Engineer: A phenylalanine sits in a loop of our target, a glutathione-dependent peroxiredoxin, at a site that also holds several acidic residues. The starting binder is a nanobody, and both chains are numbered sequentially, without an antibody numbering scheme.

Target: MVIKVGEKIPSSNFKVLKGETPITISSEELFSNKKTVLFSVPGAFTPKSTNDQVPSYLKKADEIFSLGIEKIYCVSVNDSFVMDAWSKHCKVNGKILMLADGHCEFFTNIGLEMDCTRFTLGYRCERFSMIIDDDIVKSLNVEEPGGPVDISSAKVIVEQLKNENSRK

Starting nanobody: QVQLVESGGGLVQPRGSLRLSCAASGFTDDIIVMSWYRQAPGKEREMVSTIYINNGRTNYSDSVKGRFTISRDNAKNTVYLHMNSLKPEDTAVYYCNAWDFDDSPWGQGTQVTVSS

Predicted complex (target, then binder):
Amino acid sequence: MVIKVGEKIPSSNFKVLKGETPITISSEELFSNKKTVLFSVPGAFTPKSTNDQVPSYLKKADEIFSLGIEKIYCVSVNDSFVMDAWSKHCKVNGKILMLADGHCEFFTNIGLEMDCTRFTLGYRCERFSMIIDDDIVKSLNVEEPGGPVDISSAKVIVEQLKNENSRK
Amino acid sequence: QVQLVESGGGLVQPRGSLRLSCAASGFTDDIIVMSWYRQAPGKEREMVSTIYINNGRTNYSDSVKGRFTISRDNAKNTVYLHMNSLKPEDTAVYYCNAWDFDDSPWGQGTQVTVSS
Repeated sequence: MVIKVGEKIPSSNFKVLKGETPITISSEELFSNKKTVLFSVPGAFTPKSTNDQVPSYLKKADEIFSLGIEKIYCVSVNDSFVMDAWSKHCKVNGKILMLADGHCEFFTNIGLEMDCTRFTLGYRCERFSMIIDDDIVKSLNVEEPGGPVDISSAKVIVEQLKNENSRK
Repeated sequence: QVQLVESGGGLVQPRGSLRLSCAASGFTDDIIVMSWYRQAPGKEREMVSTIYINNGRTNYSDSVKGRFTISRDNAKNTVYLHMNSLKPEDTAVYYCNAWDFDDSPWGQGTQVTVSS
């Protein structure tokens, strides 16, 4: 069942490469007591993720932070070694924290996994973005597979953050 | 490399029906999803329908839900869009798209015109 706006992020563990060492970071450490933006990619180094989605967040990162966001996360099923190498390839320079959901646990728990085992890709994820405030999903933008990077882009996240602020 | 060829477009009266076909050729074993998009004059290209090759799951845009059906010939790399209850607003060039995780080739498009 796909997670809905207003629901709490379920508990999960992620890997991040710190220096050369993989460390475990819990969903509680990432999402509790802060407002964050998270986006997913079906795979590190894939063209749309590398050329469109990540660059959109790099371009808008400072604006996103100015709108009350503490952290921007990018999550994929690739292990933390791959995610770190891809982070350097994209030149994210600390603006985006790359998270490894290597068992597809987080994606499965929120219902956005994609079974690609028939294609020798294992379990992957849909392309999406979220605004998460103190564990609660405030927005969820899921792309149609194979389509362009559109509603999961940083532009849409910025628009949603601005709309939230104007309603207060 | 995957090549996609759409066919079956044409001129049709309101409330009429039409079936579009998209034949995939080339290296098709890794196609995960096939989709129909459309682009009306002066508008952005929009998703119409999607089918997952692995399990047959389908999605539809709200504007076509209940009127259009996407299906696949299991013996072939061919996807169909069965369009019923057609409206002038459905007038567009219809494009087939395939996604193989890495690449998302497009077909050339087929024109559907619903007379006003």

Analyst: Every structure and outcome here is computed at the binding interface, not measured. Each variant is compared with the parent, the best design so far.

Engineer: What does N54Y+S104Y do, in CDR2 and CDR3?

Analyst: It ranks worse. Neither the starting design nor this variant settles into a reliable pose, so contacts cannot explain the drop. Both replacements are discarded.

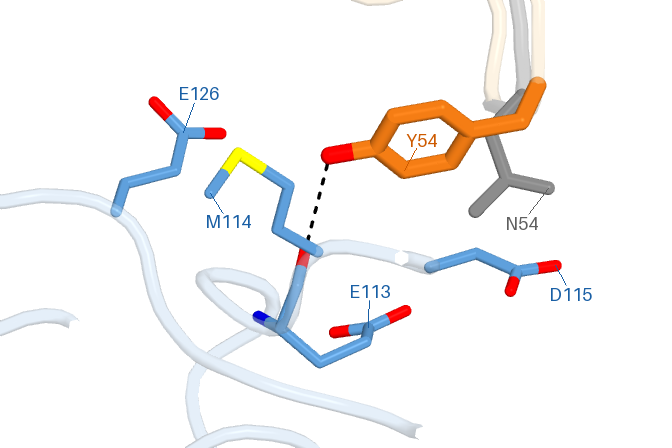
N54Y near target E113, M114, D115 and E126, with the old binder overlaid on the new pose (old side chain gray, new orange, target blue). The close-ups each come from a single predicted structure, whose polar contacts are dashed; the description keeps to bonds found in a majority of the models.

Engineer: And N54Q alone?

Analyst: That ranks better and becomes the parent. A credible pose appears, with the binder's Q54 against target D115 and R118. Glutamine keeps asparagine's amide but is one methylene longer, which may let it reach this loop.

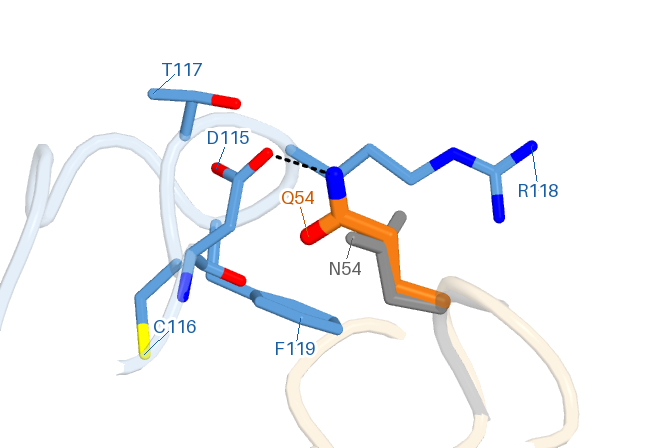
N54Q beside target D115, C116, T117, R118 and F119.

Engineer: How does F101L+D102N fare in CDR3?

Analyst: It ranks far worse and is dropped. In the parent, F101 rests against target P42, T46, L121 and R124, while D102 grazes target P47. The variant has no dependable pose. A ring and a negative charge disappear together, so neither loss can be singled out.

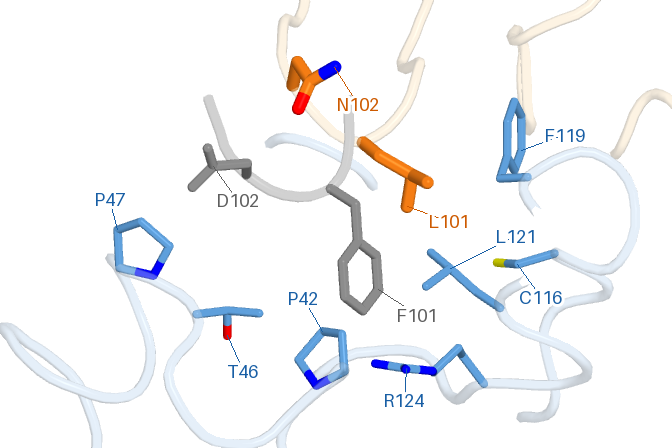
F101L+D102N with target P42, T46, P47, C116, F119, L121 and R124.

Engineer: What about I32L+Y52R, in CDR1 and CDR2?

Analyst: Predicted binding is stronger, and both carry forward. Y52 lies against target M114 and P145 and hydrogen-bonds to E126. R52 keeps the P145 contact and forms salt bridges with E126 and E144, a natural match for a positive side chain. L32 retains I32's contact with target F119 but leaves C116.

The pose also shifts. Binder D30 gains a salt bridge to target R118 and contact with F119, and binder T50 meets target E144. Meanwhile, Q54 leaves target R118, and F101 leaves P42 and T46. Charge pairing plausibly helps, but this variant isolates neither replacement.

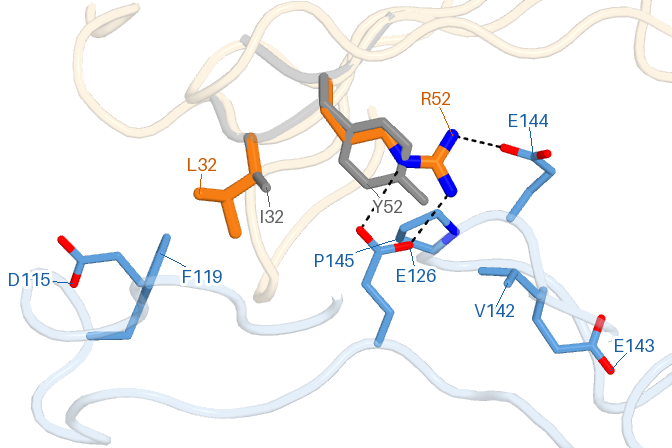
I32L+Y52R with target F119, E126, E144 and P145, the old binder overlaid on the new pose.

Engineer: What happens with D29S in CDR1?

Analyst: It underperforms in silico, so D29 stays. Either side chain only brushes target R118. Elsewhere, binder D30 loses contact with target F119 and binder Q54 with target D115, so the cost may be indirect.

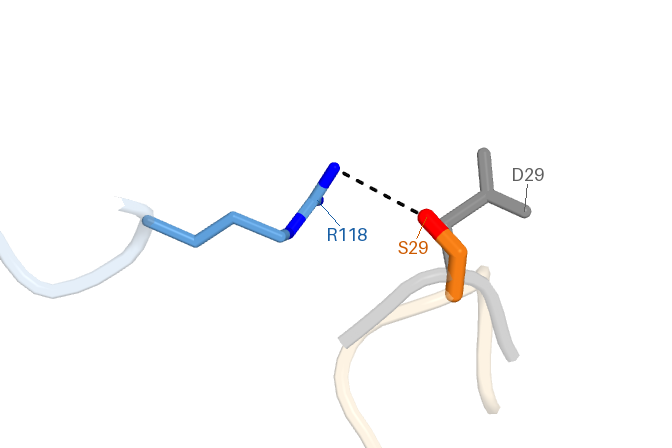
D29S beside target R118.

Engineer: And R52V?

Analyst: Predicted binding is far weaker, and the parent stands. R52 pairs with target E126 and E144 and leans on P145, whereas V52 leaves no convincing pose. Short, uncharged valine presumably cannot reach or complement the glutamates. This single replacement shows how much the parent depends on position 52.

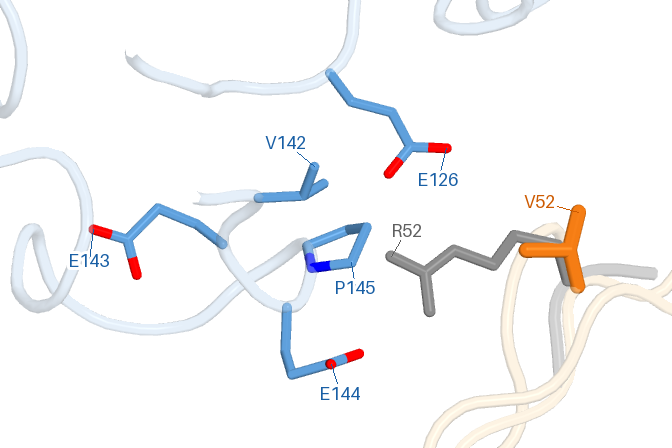
R52V overlaid on the parent's pose, with target E126, E144 and P145.

Engineer: What does T50R do in CDR2?

Analyst: It ranks far worse, so T50 remains. The threonine sits against target E144 and hydrogen-bonds to it, and with arginine the pose becomes uncertain. The charge suits a glutamate, but there may be no room for so long a side chain.

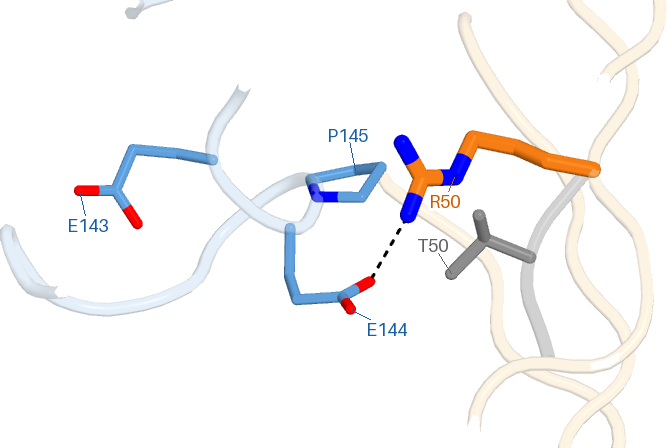
T50R near target E143, E144 and P145.

Engineer: How about F101P?

Analyst: It ranks far better and is the new parent. F101 contacts target C116, F119 and L121, and P101 keeps the latter pair. Binder R52 also gains a hydrogen bond to the backbone of target E143. Proline offers a compact nonpolar ring and restricts its own backbone, so it may hold CDR3 in a shape that seats the nanobody better. An aromatic ring is evidently unnecessary here.

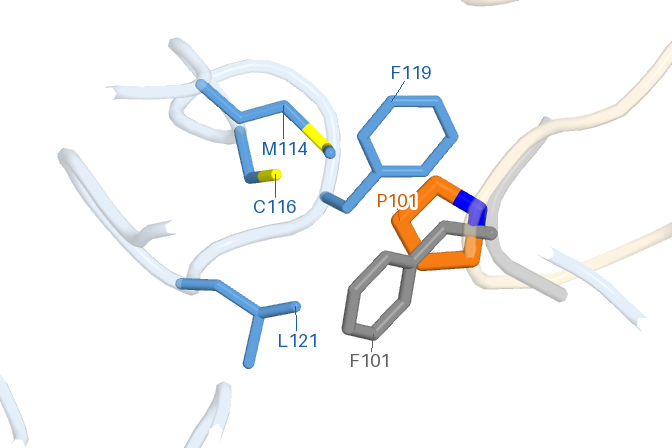
F101P with target M114, C116, F119 and L121.

Engineer: What comes of N59D+D100L, in CDR2 and CDR3?

Analyst: The pair underperforms heavily in silico and is set aside. In the parent, N59 hydrogen-bonds to target E144 and D100 touches target F119; the variant cannot be placed with confidence. Aspartate would lose the amide's hydrogen-bond donor and face a like charge, a plausible problem, though leucine could also contribute.

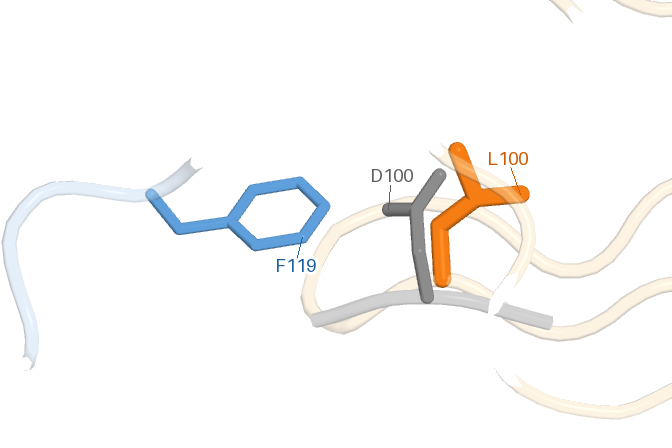
D100L beside target F119.

Engineer: And R52E+Q54M?

Analyst: Predicted binding is much weaker, so neither is kept. The trustworthy pose vanishes, and with it R52's salt bridges and its bond to the target E143 backbone, as well as Q54's contact and backbone hydrogen bond with target D115. Glutamate probably repels the acidic patch, and methionine lacks glutamine's amide, but their effects cannot be separated.

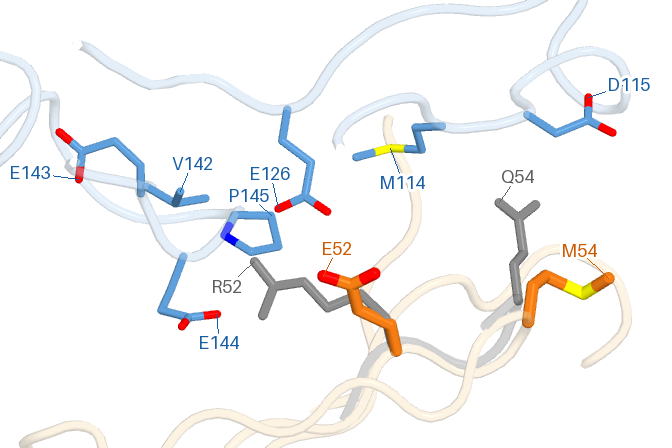
R52E+Q54M overlaid on the parent's pose, with target D115, E126, E143 and E144.

Engineer: What does D29S do on the current parent?

Analyst: It ranks about the same and is not adopted. S29 hydrogen-bonds to target R118, which D29 only skims. Serine brings no gain on either parent, so an added hydrogen bond need not improve a design.

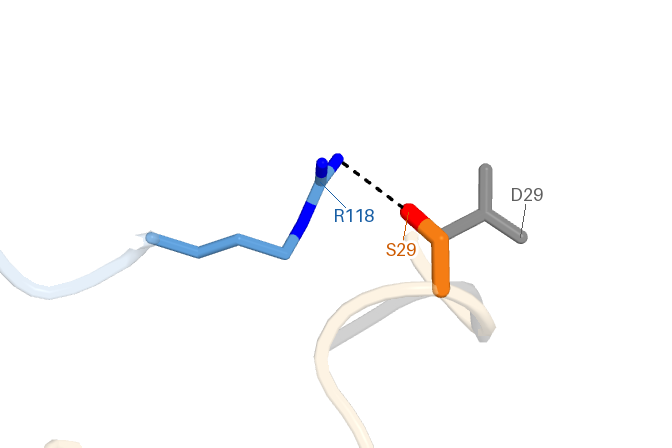
D29S with target R118.

Engineer: How does D100N+S104N do in CDR3?

Analyst: It outperforms the parent in silico and takes its place. N100 touches target F119 as D100 does, and N104 just reaches target G146, where S104 has no consistent contact. Such small differences explain little. Removing a negative charge near an acidic site might help, but neither replacement can take the credit alone.

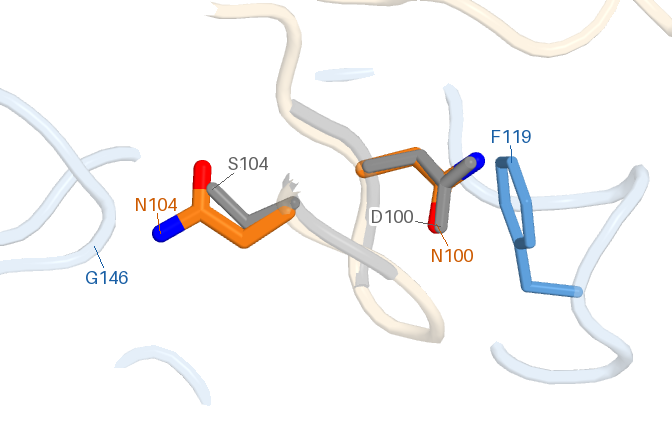
D100N+S104N with target F119 and G146.

Engineer: And D102M+N104Q?

Analyst: The ranking is essentially unchanged, so the parent stays. M102 lies against target F119 just as D102 does, and Q104 makes fuller contact with target G146 than N104. Together, the greasier side chain and the longer amide bring no net benefit.

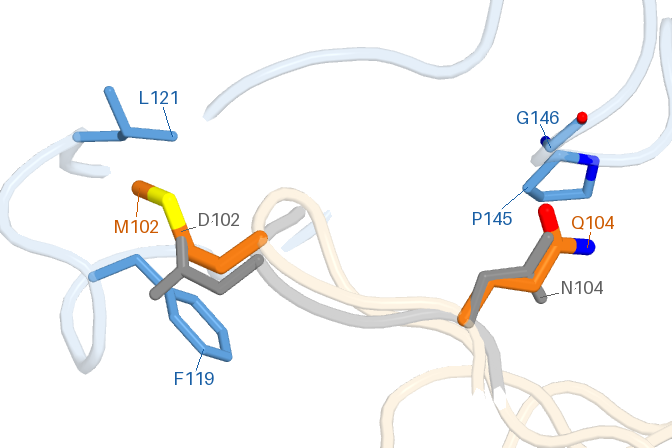
D102M+N104Q with target F119, L121, P145 and G146.

Engineer: What about R57Y in CDR2?

Analyst: It ranks worse, and R57 is retained. Both side chains rest on target V2, but only arginine forms a salt bridge with target E126. That suggests the charge matters beyond simply covering the valine.

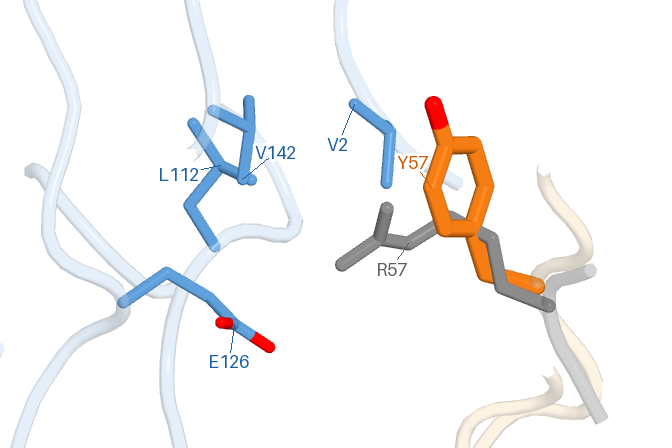
R57Y with target V2, L112, E126 and V142.

Engineer: What is the result of R52H+R57N?

Analyst: Predicted binding is far weaker, and both are rejected. H52 touches and hydrogen-bonds to target E126, but R52's salt bridges and bond to the E143 backbone are gone. N57 loses its predecessor's E126 salt bridge and scarcely reaches target V2. Binder T50 also loses its close fit against target E144. Shorter, largely neutral side chains seem poor substitutes for the arginines.

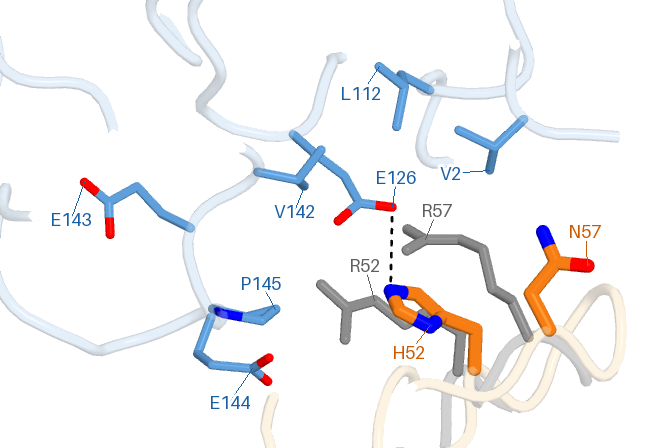
R52H+R57N with target V2, E126, E143 and E144.

Engineer: And L32I+R52Y, which restores the starting residues there?

Analyst: It ranks worse, leaving the parent in place. I32 contacts target M114 and F119 just as L32 does. Y52 hydrogen-bonds to target E126 and lies against it and P145, but lacks R52's salt bridges and E143 backbone bond. Binder W99 gains contact with target G146, while T50 loosens against E144. Since position 32 keeps its partners, losing arginine is the likelier cause.

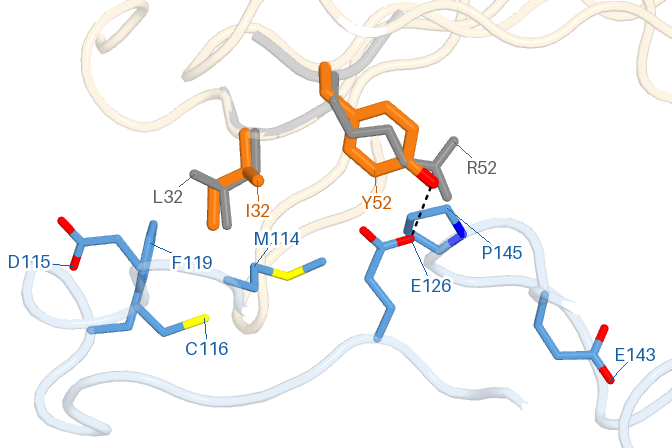
L32I+R52Y with target M114, F119, E126, E143 and P145.

Engineer: Which design is best overall?

Analyst: The one carrying I32L+Y52R+N54Q+D100N+F101P+S104N. It ranks far better than the start and has a confident predicted interface.

Final nanobody: QVQLVESGGGLVQPRGSLRLSCAASGFTDDILVMSWYRQAPGKEREMVSTIRIQNGRTNYSDSVKGRFTISRDNAKNTVYLHMNSLKPEDTAVYYCNAWNPDDNPWGQGTQVTVSS

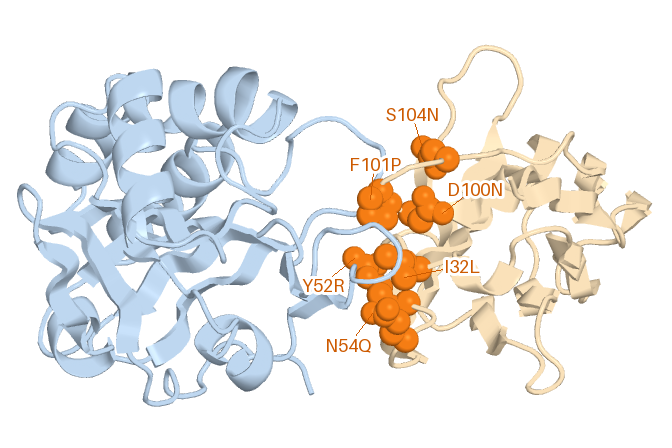
The final complex, target pale blue and binder pale orange, with side chains that differ from the start as orange spheres.

Engineer: What does this target want from a binder?

Analyst: The predictions favor long, positive side chains facing its glutamates: binder R52 for target E126 and E144, and binder R57 for E126. Small, neutral hydrogen-bonding residues, binder T50 and N59, also suit E144. Along the target's loop, binder Q54 bonds to the D115 backbone and binder D30 pairs with R118.

The nonpolar surface favors compact proline at binder 101, against target C116, F119 and L121. Binder L32 covers target M114 and F119, W99 covers M114 and P145, and V33 meets P145, though none of those three is varied alone. Binder N100 and D102 also flank target F119, with no sign that greasier residues help there.

The predictions argue against giving up either arginine or crowding position 50 with another. With less certainty, since those replacements come in pairs, they also argue against acidic side chains at binder 52 or 59, facing the target's glutamates.